Student: The target is the 16S rRNA (guanine(966)-N(2))-methyltransferase RsmD from Bacillota.

Target sequence: MRIISGTNKGMKLYAPDGMAVRPTGDKIKEAIFNMIGIIEEDSIVLDLFAGSGSVGIEFLARGASQVYFVDLSRKSLSYVKKNLELCKFTDRAKVIMNDYEKAIVNLSNENVKFDYIFADPPYALNCSSNIALRVFEHGLLKSDGLLIIESDESEKVIDNIDTNVIKCKEKIYGRTRISIFKYMEEH

Starting nanobody: EVQLLESGGGLVQPGGSLRLSCAASGFTFSRTSMSWVRQAPGKGPEWVSGILFFTGTTYYADSVQGRFTISRDNSKNTLYLQMNSLRAEDTAVYYCARVLGVRRNGLSNLDDIRSRGQGTLVTVSS

A model of the two together, with the target as the first chain:
């Protein structure tokens, strides 16, 4: 895995061997960032299942001001910290060891809102719809923000919430589905 | 068309109780977080309570914690506010509000209001 664009372009990131079952490659990461476009410098980002931090670090390289990296695995977060040091991004990161549901509640209570929320849960959890519902019920996303969920193509992610939230983009790349949610614009 | 119709307000003595209702239509009530907001005469709006649509978690402003209870009935598309131990400072117009989300910080919750009803007046007077 490597940084695709922005500062530190081409830098190879450390990843634990056990994470080989996570098939997010450079091509999928490039597709995600093409779908979301230019990252504003003042953007605050949540990487809710950080793994080794590949996607969260790409946000930082592309100019995001801060990324919160959440993962339940101490091993995964040790690689996040190692990669942040490698890229010299440590001062722009918050690393949180927690369950994703508990992290959502705690971040909500801290009055943090995000421009981007990225979630790539283990496919076996089948929790993509739960993530969307929990994020939106807590108001974690800014009014112009995006929730991006990477899931297995066979998982049906909720796509119609009659609560002013729409799935504005969806694409399938092999076995991987990328779903993007946002608030509907007001008049 | 979104509609929120508050009822149950009135005149009550200090220490009394009232139950407010809000009939909702024009949106998927079960997928929408809801709040109560109040505005006393000559003052700005104050967030009172909220309920999350998915987990059903409830939050309260410090000024009403322990006295008020928010609840909802998704089968009737109705939001409730049970108000006990009422005080003179609870006198206000109470609004039912459809919200983007509910957080513990009351100021942030006013920013998340999408729409609200016409309100129902609660007067607490000895």
């Amino acid at each position: 895995m490597r940084i695709i664009s922005g500062t530190n372009k081409g830098m190879k990131l450390y990843a634990p061997d056990g994470m080989a079952v996570r098939p997010t490659g450079d091509k999928i990461k490039e597709a995600i960032f093409n779908m979301i476009g230019i990252i504003e410098e003042d953007s605050i980002v949540l990487d809710l299942f950080a793994g080794s931090g590949s996607v969260g670090i790409e946000f930082l390289a592309r100019g995001a001001s801060q990324v919160y990296f959440v993962d339940l695995s101490r091993k995964s977060l040790s690689y996040v910290k190692k990669n942040l040091e490698l890229c010299k991004f440590t001062d722009r990161a918050k690393v949180i060891m927690n369950d994703y549901e508990k992290a959502i509640v705690n971040l909500s209570n801290e009055n943090v809102k995000f421009d981007y929320i990225f979630a790539d849960p283990p496919y076996a959890l089948n929790c993509s719809s739960n993530i969307a519902l929990r994020v939106f019920e807590h108001g974690l996303l800014k009014s112009d923000g995006l929730l991006i969920i990477e899931s297995d193509e066979s998982e049906k992610v909720i796509d119609n919430i009659d609560t002013n939230v729409i799935k504005c983009k969806e694409k399938i790349y092999g076995r991987t589905r990328i779903s993007i949610f946002k608030y509907m614009e007001e008049h | 068309e979104v509609q929120l119709l508050e009822s149950g307000g009135g005149l009550v003595q200090p220490g009394g109780s009232l139950r407010l209702s809000c009939a909702a239509s024009g949106f998927t009530f079960s997928r929408t977080s809801m709040s109560w907001v109040r505005q006393a005469p000559g003052k700005g709006p104050e967030w009172v309570s909220g309920i999350l649509f998915f987990t059903g978690t409830t939050y309260y402003a410090d000024s009403v914690q322990g006295r008020f209870t928010i609840s909802r009935d998704n089968s009737k598309n109705t939001l409730y506010l049970q108000m006990n131990s009422l005080r003179a400072e609870d006198t206000a117009v109470y609004y039912c509000a459809r919200v983007l989300g509910v957080r513990r910080n009351g100021l942030s919750n006013l920013d998340d209001i999408r729409s609200r009803g016409q309100g129902t007046l609660v007067t607490v007077s000895s």

Tutor: The structures and binding effects here are all model predictions, so experiments might show something different.

Student: Numbering each chain sequentially, the first trial makes Arg31Leu, Thr32Ser and Phe53Asn in the nanobody. I need a binder at least as good as the start. Does this clear that bar?

Tutor: Yes, it is predicted to surpass it, and becomes the current lead. In CDR1, Arg31 rests against target Ile161, whereas Leu31 lies against target Asp162 and Thr163 and forms a backbone-to-backbone hydrogen bond with the latter. Ser32 also settles against Thr163. In CDR2, Asn53 gives up the phenyl ring's packing on target Leu133 and Glu137. A closer CDR1 fit may outweigh that loss, but no single substitution can take the credit.

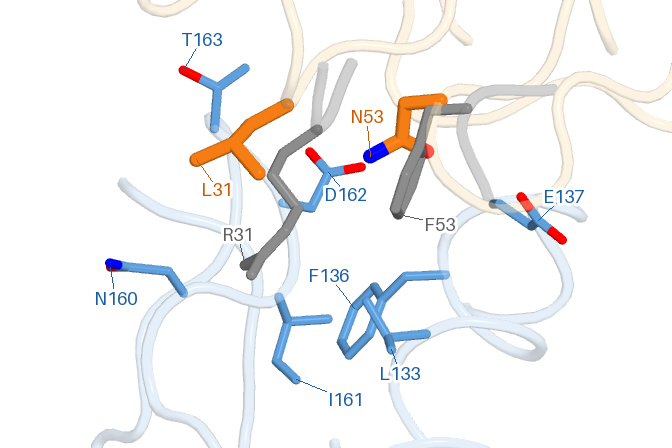
Arg31Leu and Phe53Asn near target Leu133, Glu137 and Ile161 to Thr163, with old side chains gray, new ones orange and target residues blue. Only one of the repeated predictions is pictured each time, with dashes for its possible hydrogen bonds; the description keeps to bonds found in a majority of the models.

Student: Does Asn53Phe with Ser108Gly make the binder stick better?

Tutor: No, predicted binding is worse. Phe53 regains target Leu133 and Glu137, but binder Leu31 and Ser32 lose their hold on target Thr163. Binder position 108 only grazes the target either way. The bulky ring may keep CDR1 from seating, though the glycine could also contribute.

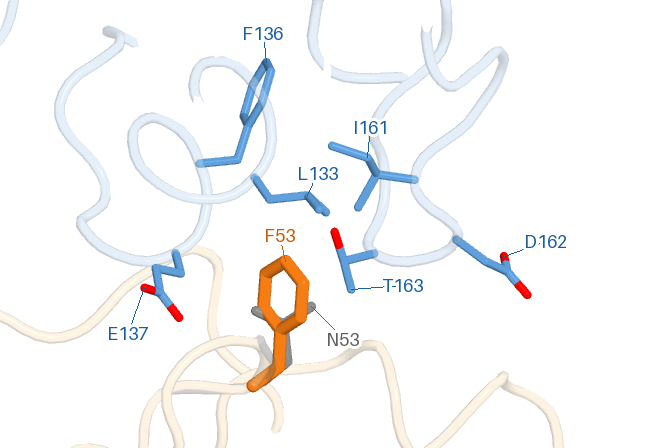
Asn53Phe beside target Leu133, Glu137 and Ile161.

Student: After Leu31Asn, Leu100Ile and Arg103Leu, does it bind more or less avidly?

Tutor: Far less avidly, the model suggests, and it finds no reliable placement. In the current lead, CDR3's Arg103 hydrogen-bonds to the target backbone at Leu107, Glu110, Val112 and Gly139, which a leucine side chain cannot do. That is a plausible cause, although the other substitutions also alter residues that touch the target.

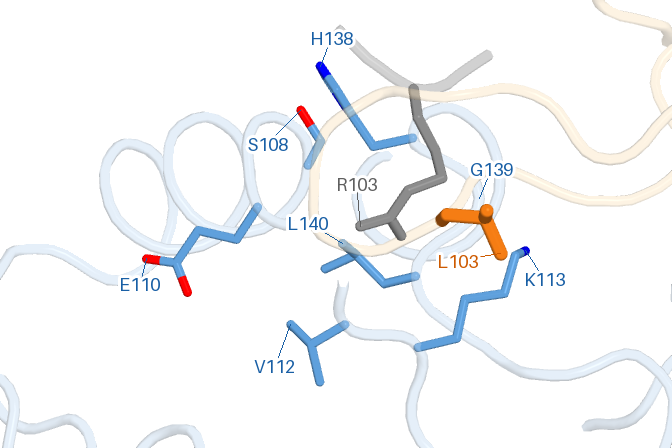
Arg103Leu overlaid on the earlier pose, near target Glu110, Val112 and Gly139.

Student: Is a variant with Leu31Lys, Arg103Gly and Arg114Lys at least as good as the current lead?

Tutor: No, it falls far short in the prediction, with no trustworthy binding geometry. Glycine removes the Arg103 side chain that reaches the target backbone. Lys114 keeps the charge with which Arg114 pairs with target Glu186, but has less reach, and Lys31 puts a charge where leucine packs. Their effects cannot be separated.

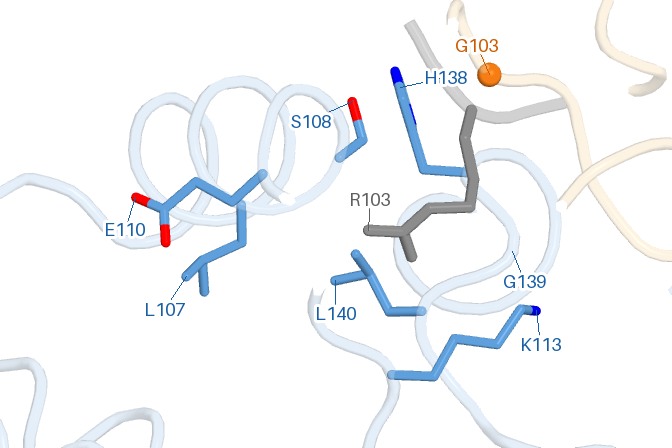
Arg103Gly overlaid on the earlier pose, near target Leu107, Glu110 and Gly139.

Student: Does Leu107Phe alone improve binding?

Tutor: No, it makes computed binding much worse. Either side chain at this CDR3 position leans on target Asn111, but contacts disappear elsewhere: binder Tyr59 with target His138, binder Arg103's packing with target Gly139, and a backbone hydrogen bond between binder Arg104 and target Ser108. The larger ring may shift the loop.

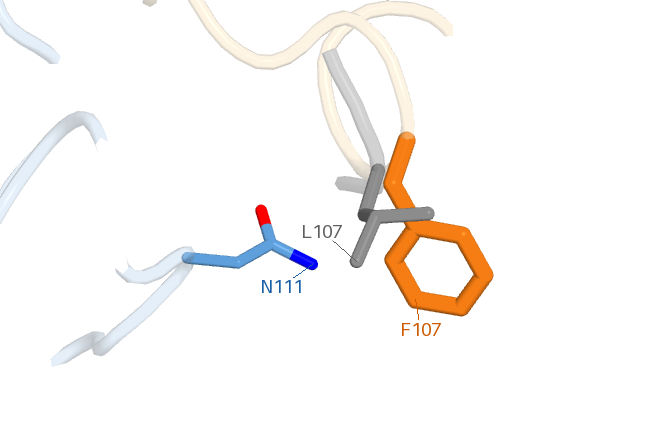
Leu107Phe next to target Asn111.

Student: With Leu100Val and Arg114Glu, is binding tighter or weaker?

Tutor: Much weaker by prediction, and the complex is left uncertain. In the current lead, Leu100 sits against target Asn164 and Tyr183, while Arg114 forms a salt bridge with target Glu186. Valine shortens the first side chain and glutamate reverses the charge of the second, so lost packing and repulsion are both plausible.

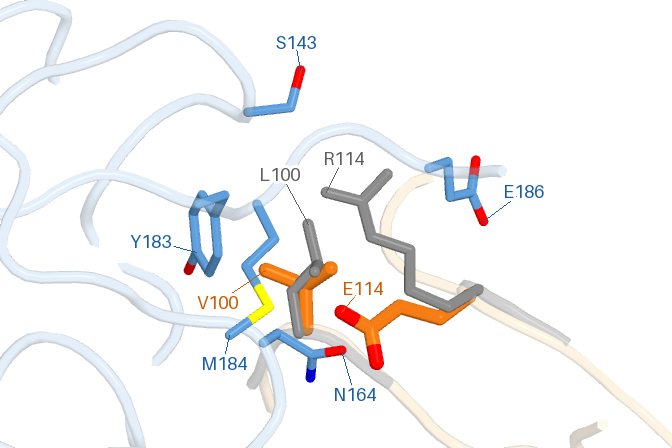
Leu100Val and Arg114Glu overlaid on the earlier pose, near target Asn164, Tyr183 and Glu186.

Student: Does Phe54Leu measure up to the current lead?

Tutor: No, it is predicted to fall far below it, without a dependable docking position. Phe54 in CDR2 covers Leu133 and Arg134 on a target helix, and its backbone hydrogen-bonds to target Glu137. Leucine is hydrophobic too, so the ring's size or flat shape probably matters.

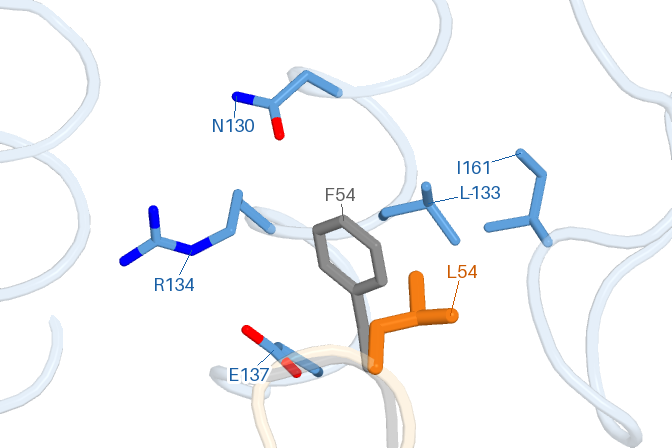
Phe54Leu overlaid on the earlier pose, near target Leu133, Arg134 and Glu137.

Student: Would Thr55Ile help the binder stick?

Tutor: No, modelled binding is far worse, and no convincing complex emerges. Thr55 touches target Arg134 and hydrogen-bonds to target Glu137 through both backbone and side chain. Isoleucine keeps the branching but lacks the hydroxyl, probably depriving that carboxylate of a partner while crowding it.

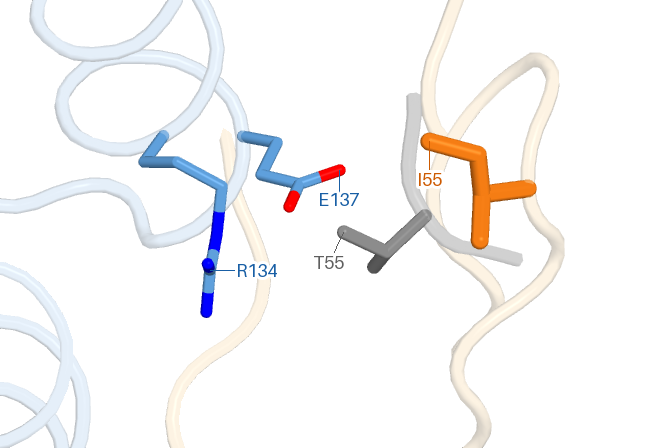
Thr55Ile overlaid on the earlier pose, near target Arg134 and Glu137.

Student: After Leu52Gly, does it bind more or less avidly?

Tutor: More avidly, according to the model, so this becomes the current lead. Leu52's packing against target Glu137 and His138 goes, as does some packing by binder Ser32, Phe54 and Thr55. In exchange, binder Asn53 hydrogen-bonds to target Glu137 through its backbone and to target Asp162 through its side chain, and binder Thr57 meets target His138. Removing bulk may let CDR2 settle into a better polar fit.

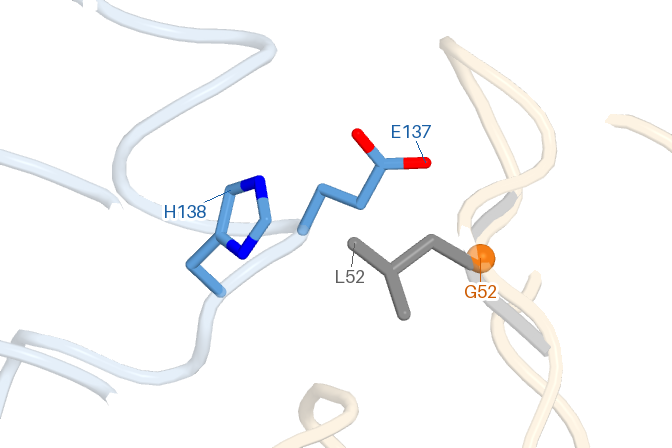
Leu52Gly beside target Glu137 and His138.

Student: With Gly52 in place, does Leu107Phe clear the bar?

Tutor: Yes, it roughly matches the current lead in predicted binding, but is not carried forward. Neither side chain now has a lasting target contact, and binder Arg104 gains one with target Asn109. The substitution that was costly earlier may be tolerated because this position now sits clear of the target.

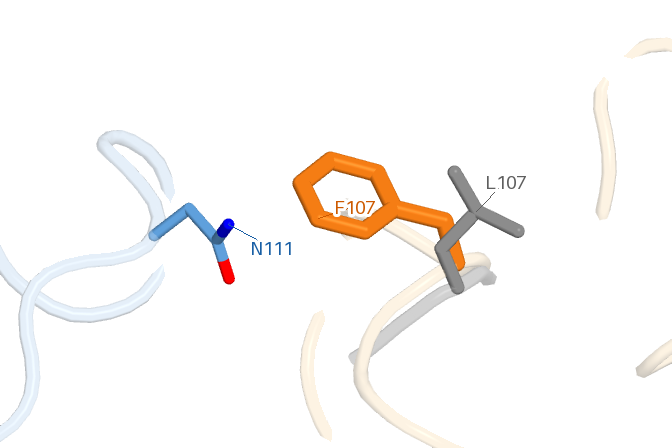
Leu107Phe shown with target Asn111.

Student: Do Ser33Asn and Thr57Val make it stick better?

Tutor: Yes, they improve predicted binding, and both join the current lead. Ser33 only brushes the target, while the longer Asn33 hydrogen-bonds to target Asp162. Val57 keeps threonine's contact with target His138 and also lies against target Glu137, with a methyl replacing the hydroxyl. Either or both could explain the gain.

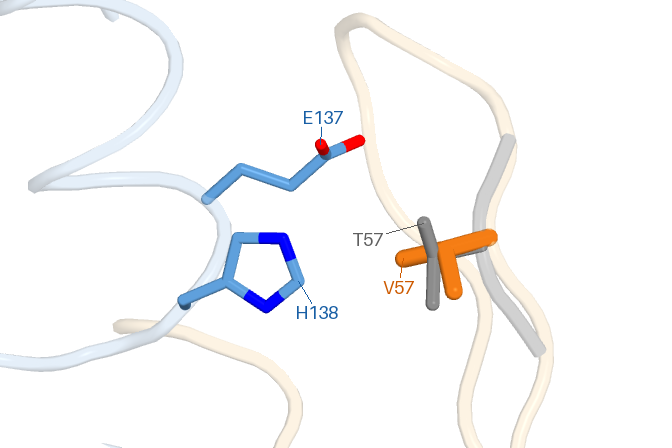
Thr57Val beside target Glu137 and His138.

Student: Does Leu100His strengthen or weaken the hold?

Tutor: It weakens it greatly in the model. His100 still touches target Tyr183 and trades packing against target Asn164 for a hydrogen bond, but binder Arg98 loses its own bond to Asn164. The new bond may merely displace an existing one, at a spot apparently better suited to leucine's nonpolar surface.

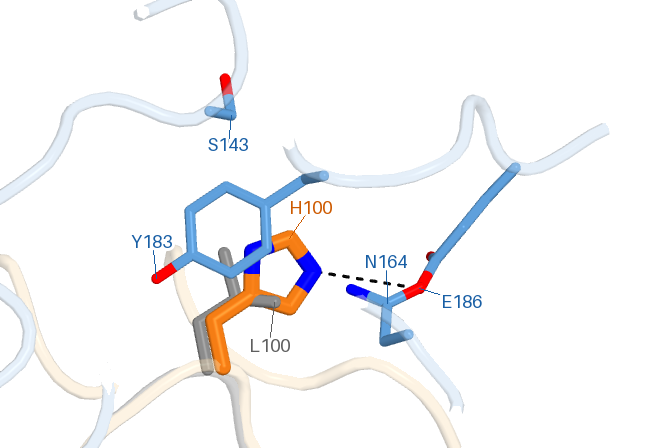
Leu100His near target Asn164 and Tyr183.

Student: Is Asn33Arg at least the equal of the current lead?

Tutor: No, it is expected to fall far short. Arg33 gains a salt bridge with target Asp162 and touches target Glu137. However, binder Leu31, Asn53 and Gly56 lose hydrogen bonds to target Thr163, Asp162 and Glu137, respectively. The charge is complementary, but the long side chain seems to disrupt the surrounding network.

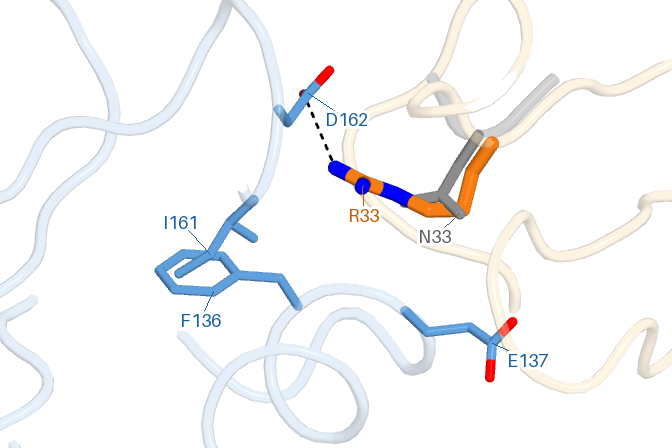
Asn33Arg near target Glu137 and Asp162.

Student: Do Thr28Tyr, Val102Ser and Arg114His together improve binding?

Tutor: No, predicted binding is much worse, with no credible bound arrangement. Histidine is shorter than arginine and mostly neutral, so it probably forfeits Arg114's salt bridge with target Glu186 and its bond to the backbone of target Met184. Val102 pairs backbone to backbone with target Glu137, which serine could also do unless the loop moves. Thr28 hardly reaches the target. The blame cannot be assigned to just one.

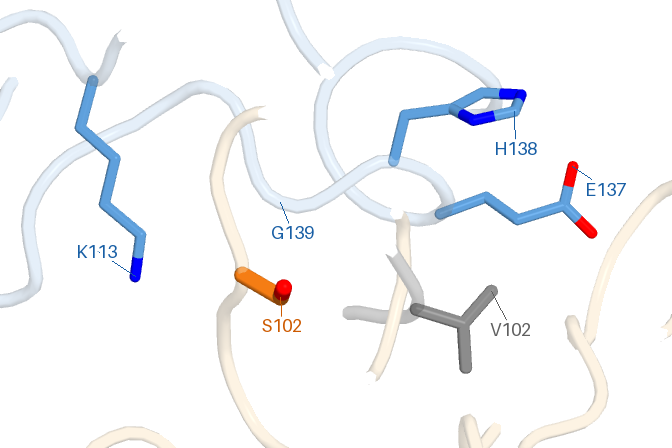
Val102Ser overlaid on the earlier pose, near target Glu137, His138 and Gly139.

Student: After Ser32Arg, is binding more or less avid?

Tutor: Less avid, the prediction suggests. In the current lead, Ser32 hydrogen-bonds to target Thr163. Arginine reaches target Asn164 instead, and binder Arg98 loses its bond there, perhaps through competition. A new bond from binder Asn53 to the backbone of target Ile161 apparently does not compensate.

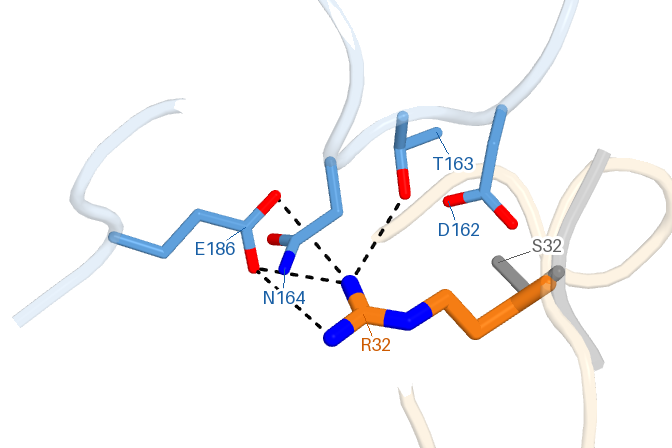
Ser32Arg near target Thr163 and Asn164.

Student: Does Thr28Asp with Ser108Leu meet the current lead's standard?

Tutor: No, it computes as far worse and cannot be placed with any certainty. Binder Thr28 only skims target Thr163, as binder Ser108 does target Asn111, so the contacts do not explain the loss.

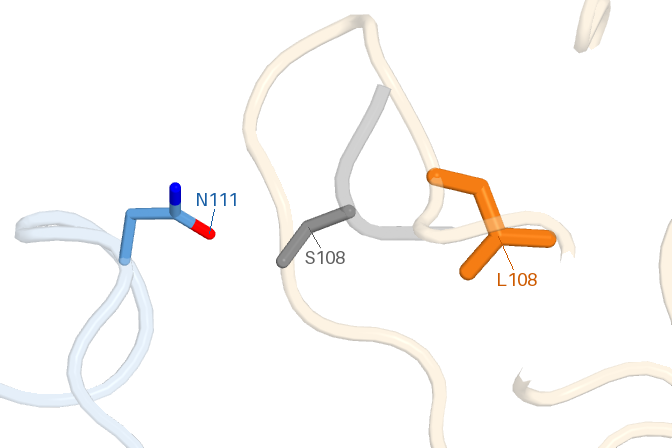
Ser108Leu overlaid on the earlier pose, near target Asn111.

Student: Does Thr28Ala make the binder stick better?

Tutor: No, predicted binding stays roughly where it was, and Thr28 is kept. Both residues make only glancing contact with target Thr163, so there seems to be little to lose by trimming the side chain.

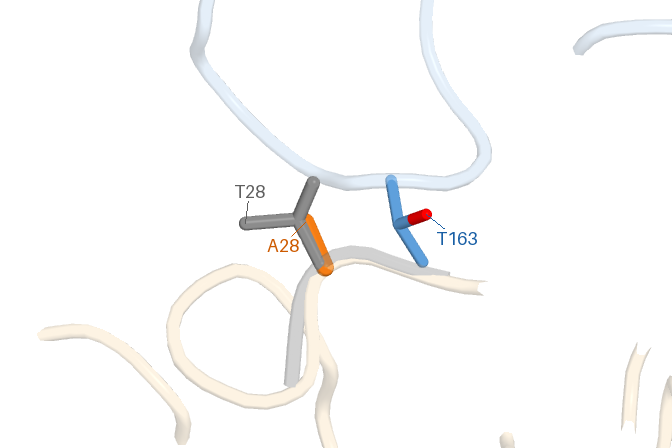
Thr28Ala beside target Thr163.

Student: Which design comes out best overall?

Tutor: The one carrying Arg31Leu, Thr32Ser, Ser33Asn, Leu52Gly, Phe53Asn and Thr57Val. It is predicted to bind far better than the start, with a confidently modelled interface.

Its sequence is: EVQLLESGGGLVQPGGSLRLSCAASGFTFSLSNMSWVRQAPGKGPEWVSGIGNFTGVTYYADSVQGRFTISRDNSKNTLYLQMNSLRAEDTAVYYCARVLGVRRNGLSNLDDIRSRGQGTLVTVSS

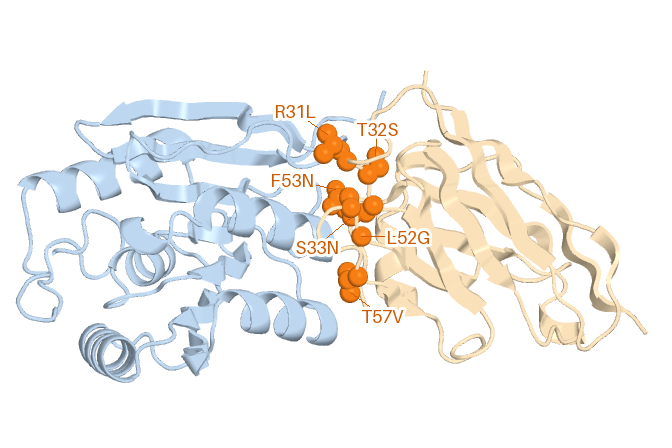
The whole final complex, with the target pale blue, the binder pale orange and side chains that differ from the start as orange spheres.

Student: So what does this target want from a binder?

Tutor: The predictions favor a close polar fit around target Glu137 and Asp162 to Asn164. The binder's backbone from 53 to 56 and the Thr55 hydroxyl bond to Glu137, with tiny Gly52 alongside, aromatic Phe54 on the target helix and Val57 against target His138. Binder Ser32, Asn33 and Asn53 supply compact hydrogen-bonding side chains for target Asp162 and Thr163, while Leu31 adds packing and a backbone bond.

In CDR3, they favor nonpolar Leu100 against target Tyr183, Arg98 bonded to target Asn164, Arg103 reaching the target backbone around Gly139, and Arg114 paired with target Glu186. Binder Asp112 also pairs with target Lys113. The case for Arg103 and Arg114 comes from combined substitutions, and that for Arg98 and Asp112 from contacts alone.

The predictions disfavor arginine at binder positions 32 and 33, histidine at 100, leucine at 54 and isoleucine at 55. Above all, they argue against adding an attractive new contact at the expense of hydrogen bonds already in place.